User: How does a nanobody grip a surface where acidic side chains, which are costly to pull out of water, lie among hydrophobic patches and exposed backbone? The target is a Regulator of ribonuclease activity B domain-containing protein from Pseudomonadota.

Target sequence: MSLNLPLVDEARLAAEWEADKAVLANLAANGDVARIARPVDVSFKGSEKDFERVLTIASQFGFVELDREEDEDGDLFLFLECEQPVDEQSIRALTRKCLQIEILCGVEYDGWGCEARTGGVH

Starting nanobody: EVQLVESGGGLVQPGRSLTLSCAASGFKRRITYTGWYRQAPGKQRELVAAIRGKRINYADSVKGRFTISRDNAKNSIYLQMNSLRPEDTALYYCAAFGIGRGGEWYWGQGTQVTVSS

Folding the sequences together gives this model.
Amino acid sequence: MSLNLPLVDEARLAAEWEADKAVLANLAANGDVARIARPVDVSFKGSEKDFERVLTIASQFGFVELDREEDEDGDLFLFLECEQPVDEQSIRALTRKCLQIEILCGVEYDGWGCEARTGGVH
Amino acid sequence: EVQLVESGGGLVQPGRSLTLSCAASGFKRRITYTGWYRQAPGKQRELVAAIRGKRINYADSVKGRFTISRDNAKNSIYLQMNSLRPEDTALYYCAAFGIGRGGEWYWGQGTQVTVSS
């Protein structure tokens, strides 16, 4: 059974792209080769109940659970991962998926990160 | 100010051990990735070992010899290097990434490891 994917607000996508551009620029400045596929992590803030909802649909977006954590303020975070490059097209698609999950599950998308791939093996 | 400070490098004989340490400070967001990279003269920087959440990854050339670990209470990352070989000679860098909007990748200044008889 496929999900009904919600429309994501284009203004929100534009705002997230500005933040994503900054991350990509930082990676490139430190030698990252964007086209190399690597594990990419995404973060959501929410409740344990909402995280259970996220996990029921995560695989349909290509995600698996990586970790959960609580910060110093008592806020809870769920981390998921997928395997992909970090070129512009790939990251714009990633952010759209994460914002769809935000809408479907009532969590707050908190950004992404990844291992730097500087042209070394593996 | 975000700082990563490596220590523990030095000159050692083949077959010996070293422990590298990395002290992290100034991060405002949770660190989702920590790792060690190395760069030998004339070569590209390469991953040695990394921790991403509950996952640990090692370069094939160091599996079984090196162990990465993390002490969250001290905000420190360690690399235990056993059975050192001349080809492990390199400048070793600690790296970290704090996930979140506008997250940044940070690198230390490096600590030199030289394996030579």

Reply: It has to compensate the polar groups it buries while fitting the shape around them. Every effect on binding here, like every structure, is a computational judgment from a model of the interface, not a measurement. Each design is compared with the template, the best sequence so far, beginning with this nanobody. Numbering runs sequentially along each chain and follows no antibody scheme.

User: What does the swap R52K do in CDR2?

Reply: Predicted affinity is about the same. The binder's Arg52 rests against target Pro39 and forms salt bridges with target Asp41 and Glu81. Lysine keeps both bridges, which may be enough in this setting, although binder Lys54 slips off target Asp67. The template keeps arginine.

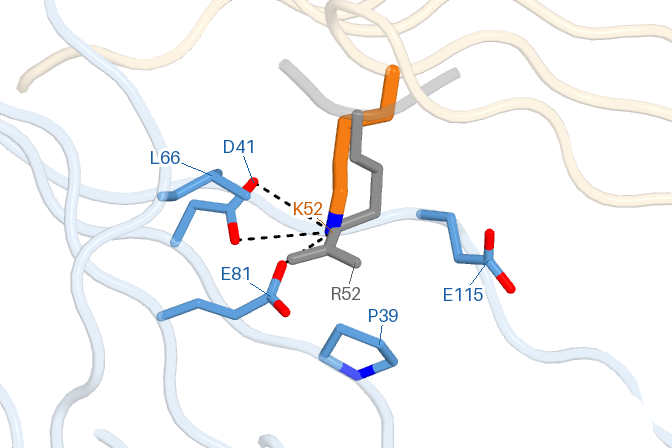
R52K near target Pro39, Asp41 and Glu81, with the old side chain gray, the new one orange and target residues blue. These views use one predicted model apiece and draw its polar contacts as dashes; the description keeps to bonds found in a majority of the models.

User: And A59N, further along CDR2?

Reply: Predicted affinity hardly moves. Neither alanine nor asparagine holds a contact with the target here. Binder Arg30 gains one with target Phe77, without evident benefit, and the swap is not kept.

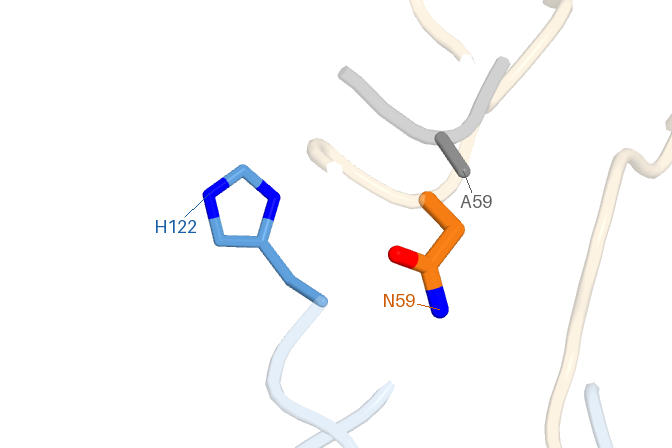
A59N, shown with target His122.

User: What about methionine at position 52, R52M?

Reply: Predicted affinity falls. Methionine touches target Cys114, and binder Arg55 picks up target Pro39, but the bridges from position 52 to target Asp41 and Glu81 are gone. Nonpolar contact apparently cannot replace a positive charge beside these carboxylates.

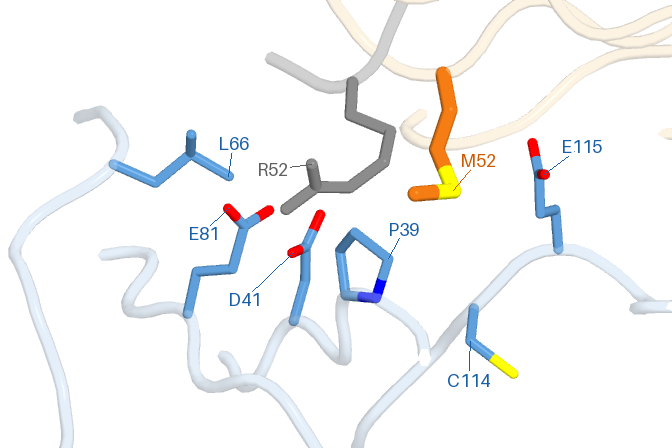
R52M among target Pro39, Asp41, Glu81 and Cys114.

User: How does R52M+I99Q fare?

Reply: This design has lower predicted affinity than the template. Met52 lies against target Asp41 without balancing its charge. In CDR3, Ile99 nestles against target Val42, Phe79 and Trp112, whereas glutamine keeps only Phe79 and adds a hydrogen bond to target Ser43. Since R52M is unfavorable alone, the glutamine's own effect is unclear.

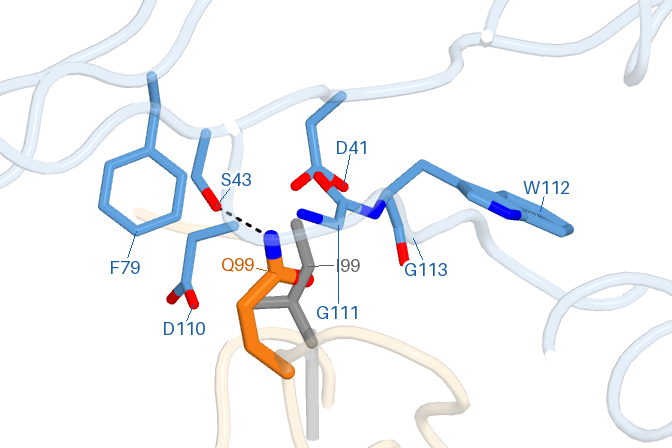
I99Q beside target Ser43, Phe79 and Trp112.

User: What happens with R30Q+W105E, in CDR1 and CDR3?

Reply: Predicted affinity falls sharply. In the template, Arg30 pairs with target Glu69, while Trp105 covers target Leu27, Glu115 and Ala116 and hydrogen-bonds through its backbone to target Asn26. The new design cannot be placed reliably, so its contacts are unknown. Losing a cation and an aromatic ring while adding an acid plausibly suits this acidic surface poorly, but neither swap can be singled out.

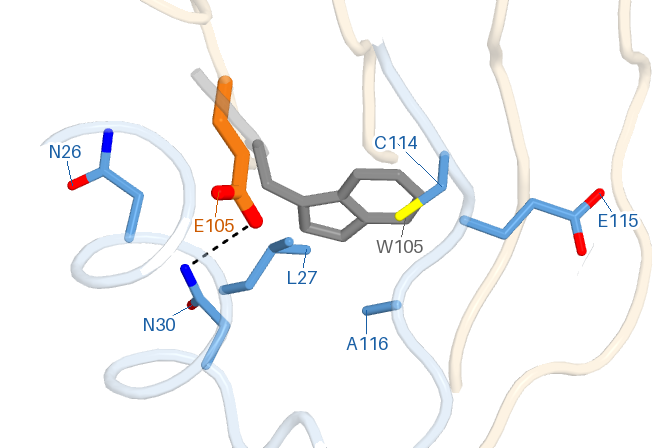
W105E with target Asn26, Leu27, Glu115 and Ala116.

User: And the charge reversal R52E?

Reply: It is expected to reduce affinity greatly. The model finds no trustworthy arrangement of the complex. The likely reason is repulsion, with a carboxylate now standing where arginine bridges target Asp41 and Glu81.

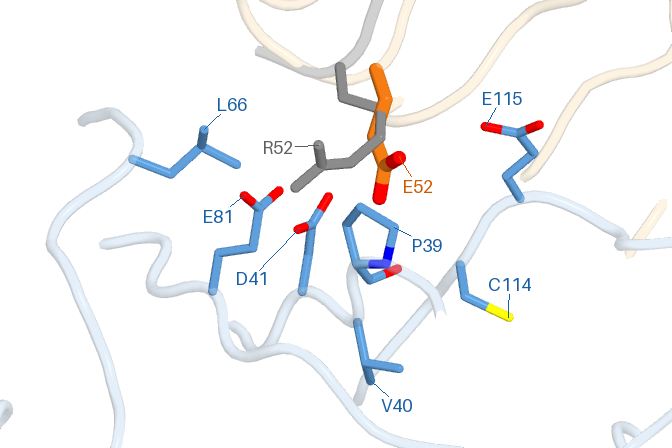
R52E with target Pro39, Asp41 and Glu81.

User: What does R55F do, also in CDR2?

Reply: Predicted affinity is lower. Binder Arg55 lies along target Leu66 and forms a salt bridge with target Glu81. Phenylalanine preserves only the leucine contact, which suggests that the charged tip matters.

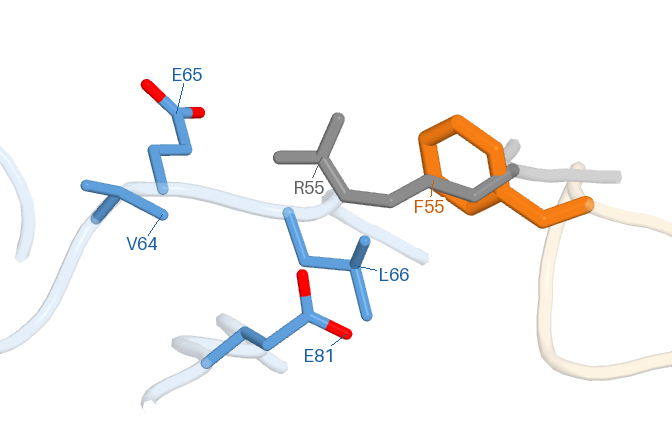
R55F near target Leu66 and Glu81.

User: And next door, K54N?

Reply: Predicted affinity drops. Binder Lys54 sits against target Asp67, while asparagine only grazes target Leu66. The R52K design loses that Asp67 contact at no apparent cost, so removing a positive charge near the acid may be the better explanation.

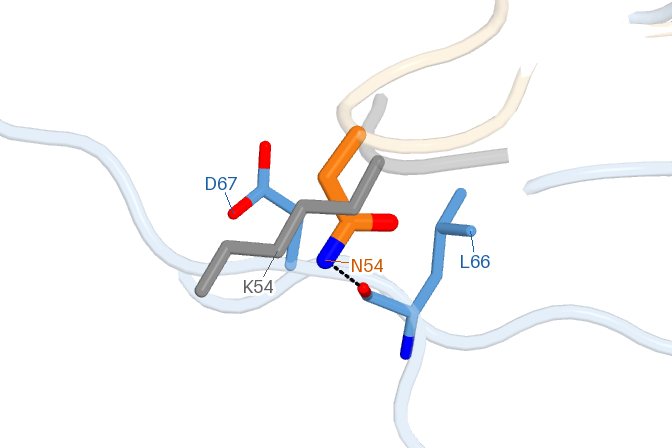
K54N beside target Leu66 and Asp67.

User: How does R55H compare with the template?

Reply: Its predicted affinity is lower. Histidine, shorter than arginine and mostly neutral, holds neither Leu66 nor Glu81 on the target, and binder Lys54 also leaves target Asp67. It probably lacks both the reach and the charge.

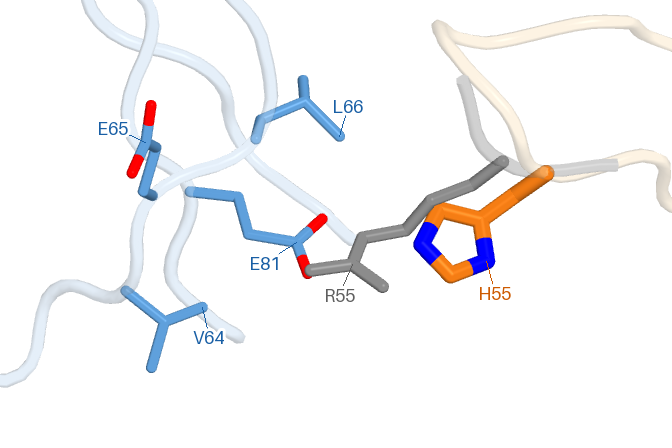
R55H with target Glu65, Leu66 and Glu81.

User: What about R55M?

Reply: This swap is also expected to reduce affinity. Methionine is long and flexible, yet it settles on no target residue. The feature it shares with phenylalanine and histidine is the missing bridge to target Glu81, so Arg55 stays.

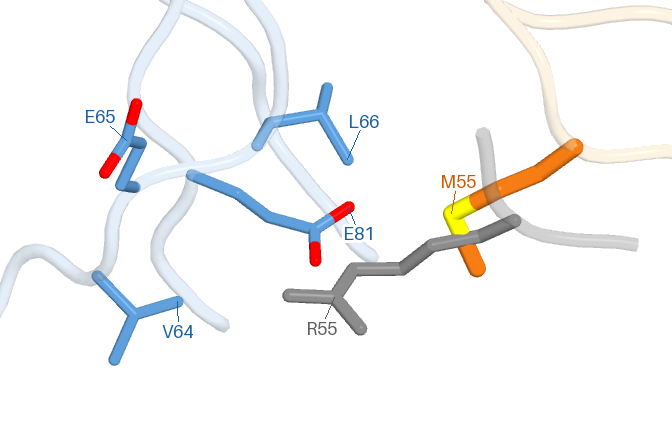
R55M with target Leu66 and Glu81.

User: In CDR3, what comes of R101Y?

Reply: Predicted affinity falls. Binder Arg101 forms a salt bridge with target Glu16 despite lying near the like charge of target Arg12. Tyrosine makes no lasting contact, so the lost attraction seems to outweigh any relief from repulsion.

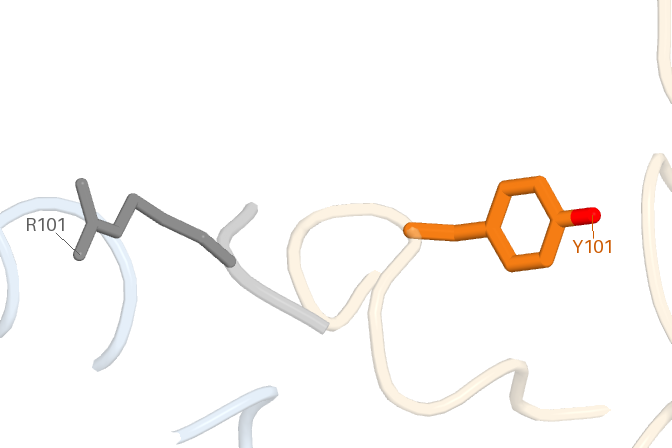
R101Y, with the old binder overlaid on the new pose and no target residue near enough to draw.

User: What about two asparagines, R30N+R55N?

Reply: The pair lowers predicted affinity. Neither short amide engages the target, so Arg30's bridge to target Glu69 and Arg55's to target Glu81 both vanish. The other swaps at 55 suggest that position could account for the decline, leaving the share of position 30 unresolved.

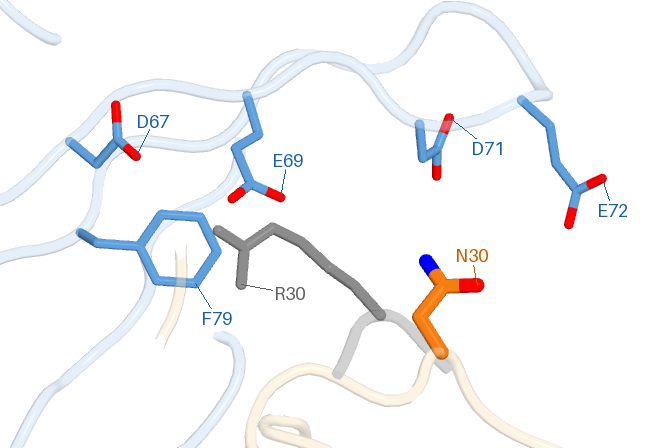
R30N near target Asp67, Glu69 and Asp71.

User: And R30K by itself?

Reply: Predicted affinity is essentially unchanged. Lysine still touches target Glu69, though without the salt bridge. That particular bridge appears dispensable, at least while a positive charge remains nearby. The template keeps Arg30.

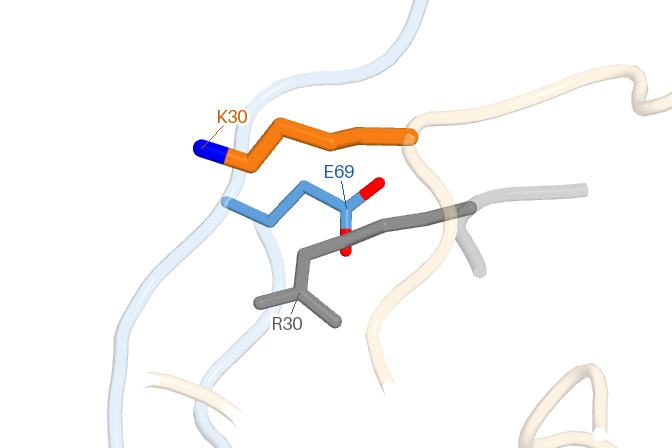
R30K beside target Glu69, with the old binder overlaid on the new pose.

User: What does E104N do in CDR3?

Reply: It leaves predicted affinity about level. Binder Glu104 only brushes target Asn26, whereas asparagine rests on both Asn26 and Val23. Backbone hydrogen bonds also appear from binder Leu47 to target Thr118 and from binder Gly100 to target Asp110, while Lys54 loses target Asp67. The added contacts bring no clear gain, and the starting sequence remains the template.

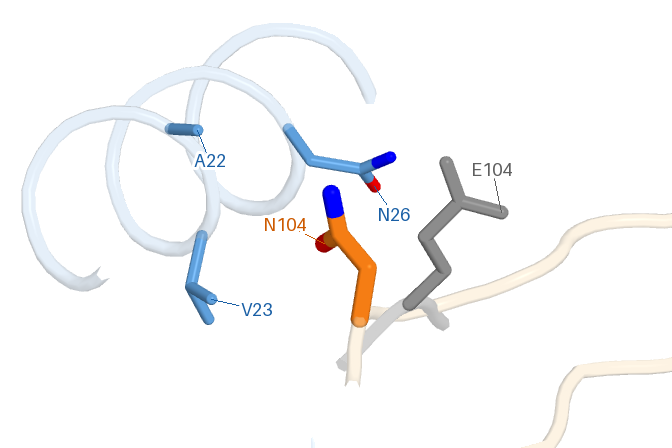
E104N near target Ala22, Val23 and Asn26.

User: How about Y33H in CDR1?

Reply: Predicted affinity rises. Binder Tyr33 leans on target Glu115. Histidine instead hydrogen-bonds to target Asp41 and fits against target Gly113 and Cys114, although Lys54 again loses target Asp67. The smaller ring seems to bring a hydrogen-bond donor to a suitable distance from the carboxylate. This design becomes the template.

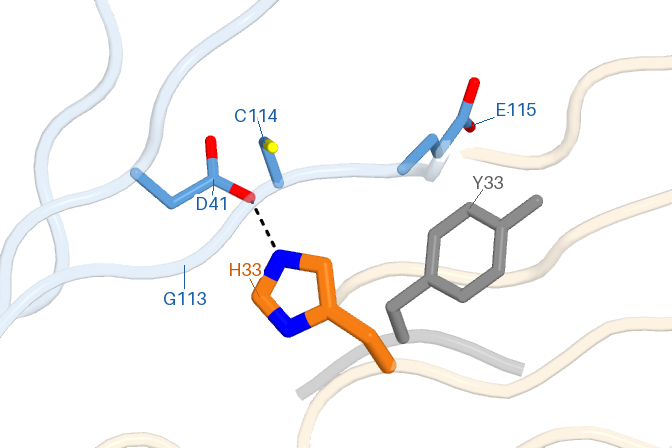
Y33H among target Asp41, Gly113, Cys114 and Glu115.

User: On that template, what does G53A do in CDR2?

Reply: It is expected to enhance affinity. Glycine scarcely reaches target Asp67, while alanine meets both Asp67 and Leu66. The methyl group probably fills a gap and may also steady the loop. The gain comes despite the loss of Arg101's bridge to target Glu16 and Trp105's hydrogen bond to the backbone of target Cys114. Ala53 joins His33 in the template.

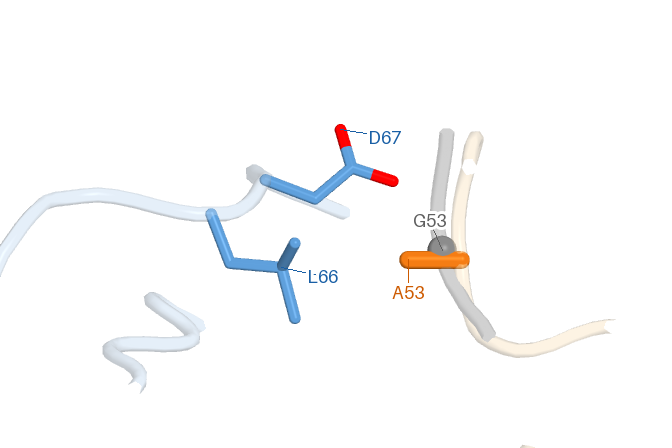
G53A beside target Leu66 and Asp67.

User: What does R52K do with His33 and Ala53 in place?

Reply: Predicted affinity is now much lower. Lysine still bridges target Asp41 and Glu81 but gives up target Pro39, and binder Asn57 loses its hydrogen bond to target Glu115. Meanwhile binder Phe97 gains target Trp112, and Arg101 regains target Glu16.

These contacts do not explain so large a fall. Perhaps, with His33 also engaging Asp41, the site depends more on arginine's broad, flat guanidinium group. A swap tolerated in one template can be costly in another, and Arg52 stays.

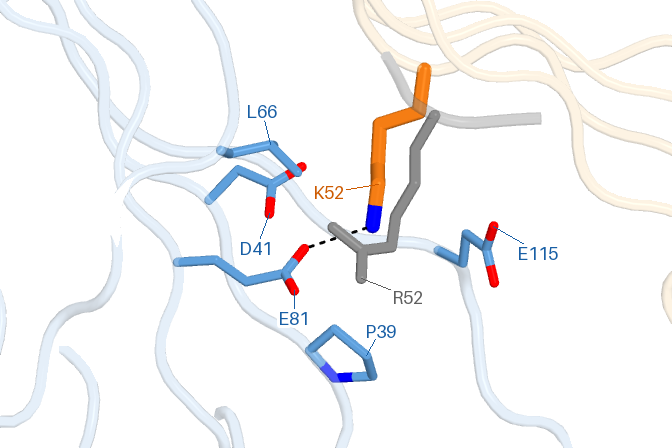
R52K with target Pro39, Asp41, Glu81 and Glu115.

User: What about A53F+W105F?

Reply: Predicted affinity is higher. Phe53 keeps alanine's contacts with target Leu66 and Asp67 and extends to target Asp41 and Phe79. Phe105 retains the backbone hydrogen bond to target Asn26 and the contact with Leu27, while trading target Glu115 for packing against Asn26 and Ala116.

Elsewhere, binder Phe97 adds target Trp112 and Cys114, and Arg101 bridges target Glu16 again, though Arg52 no longer packs against target Asp41, nor Ile99 against target Gly111. Better coverage of nonpolar surface is a plausible cause, but the credit belongs to the pair. Both swaps enter the template.

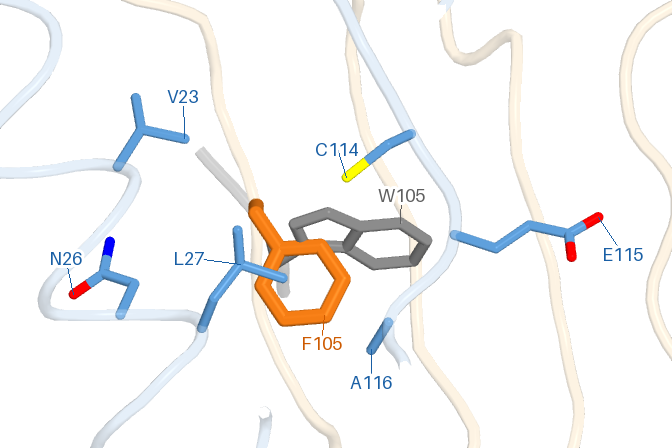
W105F near target Asn26, Leu27, Glu115 and Ala116.

User: And R52K+F105W from there?

Reply: Predicted affinity falls steeply. Lys52 keeps both salt bridges but loses arginine's contacts with target Pro39 and Glu115. Trp105 touches target Leu27, Cys114 and Glu115 and hydrogen-bonds to the Cys114 backbone. Binder Arg30 and Phe53 gain packing against target Glu69, while binder His33, Arg45 and Glu46 lose it against target Gly113, Thr118 and Gly120, respectively. The preceding R52K result makes lysine the likelier cause, although this design does not separate the swaps. Neither is kept.

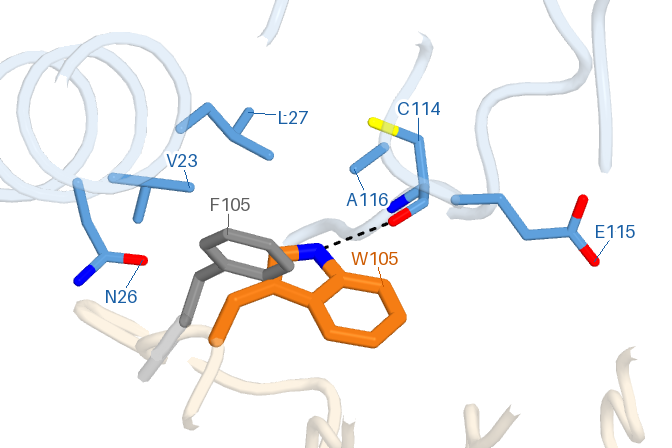
F105W near target Asn26, Leu27, Cys114 and Glu115.

User: Which design ranks highest overall?

Reply: The one carrying Y33H+G53F+W105F relative to the start. Its predicted affinity is far higher than the starting nanobody's, and its interface is modelled with confidence.

Its sequence: EVQLVESGGGLVQPGRSLTLSCAASGFKRRITHTGWYRQAPGKQRELVAAIRFKRINYADSVKGRFTISRDNAKNSIYLQMNSLRPEDTALYYCAAFGIGRGGEFYWGQGTQVTVSS

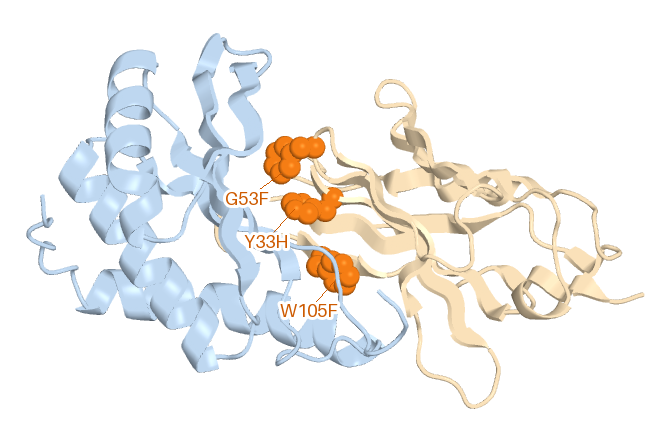
The whole final complex, with the target pale blue, the binder pale orange and side chains that differ from the start as orange spheres.

User: So what does this target want from a binder?

Reply: The predictions favor positive side chains facing its acids: Arg52 at target Asp41 and Glu81, Lys54 at Asp67, Arg55 at Glu81 and Arg101 at Glu16. Binder position 30, facing target Glu69, accepts arginine or lysine in the starting template.

Among those charges, they favor closely fitted rings. His33 donates a likely hydrogen bond to target Asp41, and the jointly introduced Phe53 and Phe105 cover the target's Leu66 and Phe79 patch and its Leu27 and Ala116 patch. Binder Phe97 and Ile99 meet target Trp112, while framework Tyr37, Arg45 and Trp107 hold the target loop around Ala116 and Thr118, though no swap isolates their value.

The predictions argue against neutral replacements at 52, 54, 55 and 101, and strongly against an acid at 52. Once the neighboring positions fit closely, even lysine is best avoided there, since the site appears to need arginine's shape as well as its charge.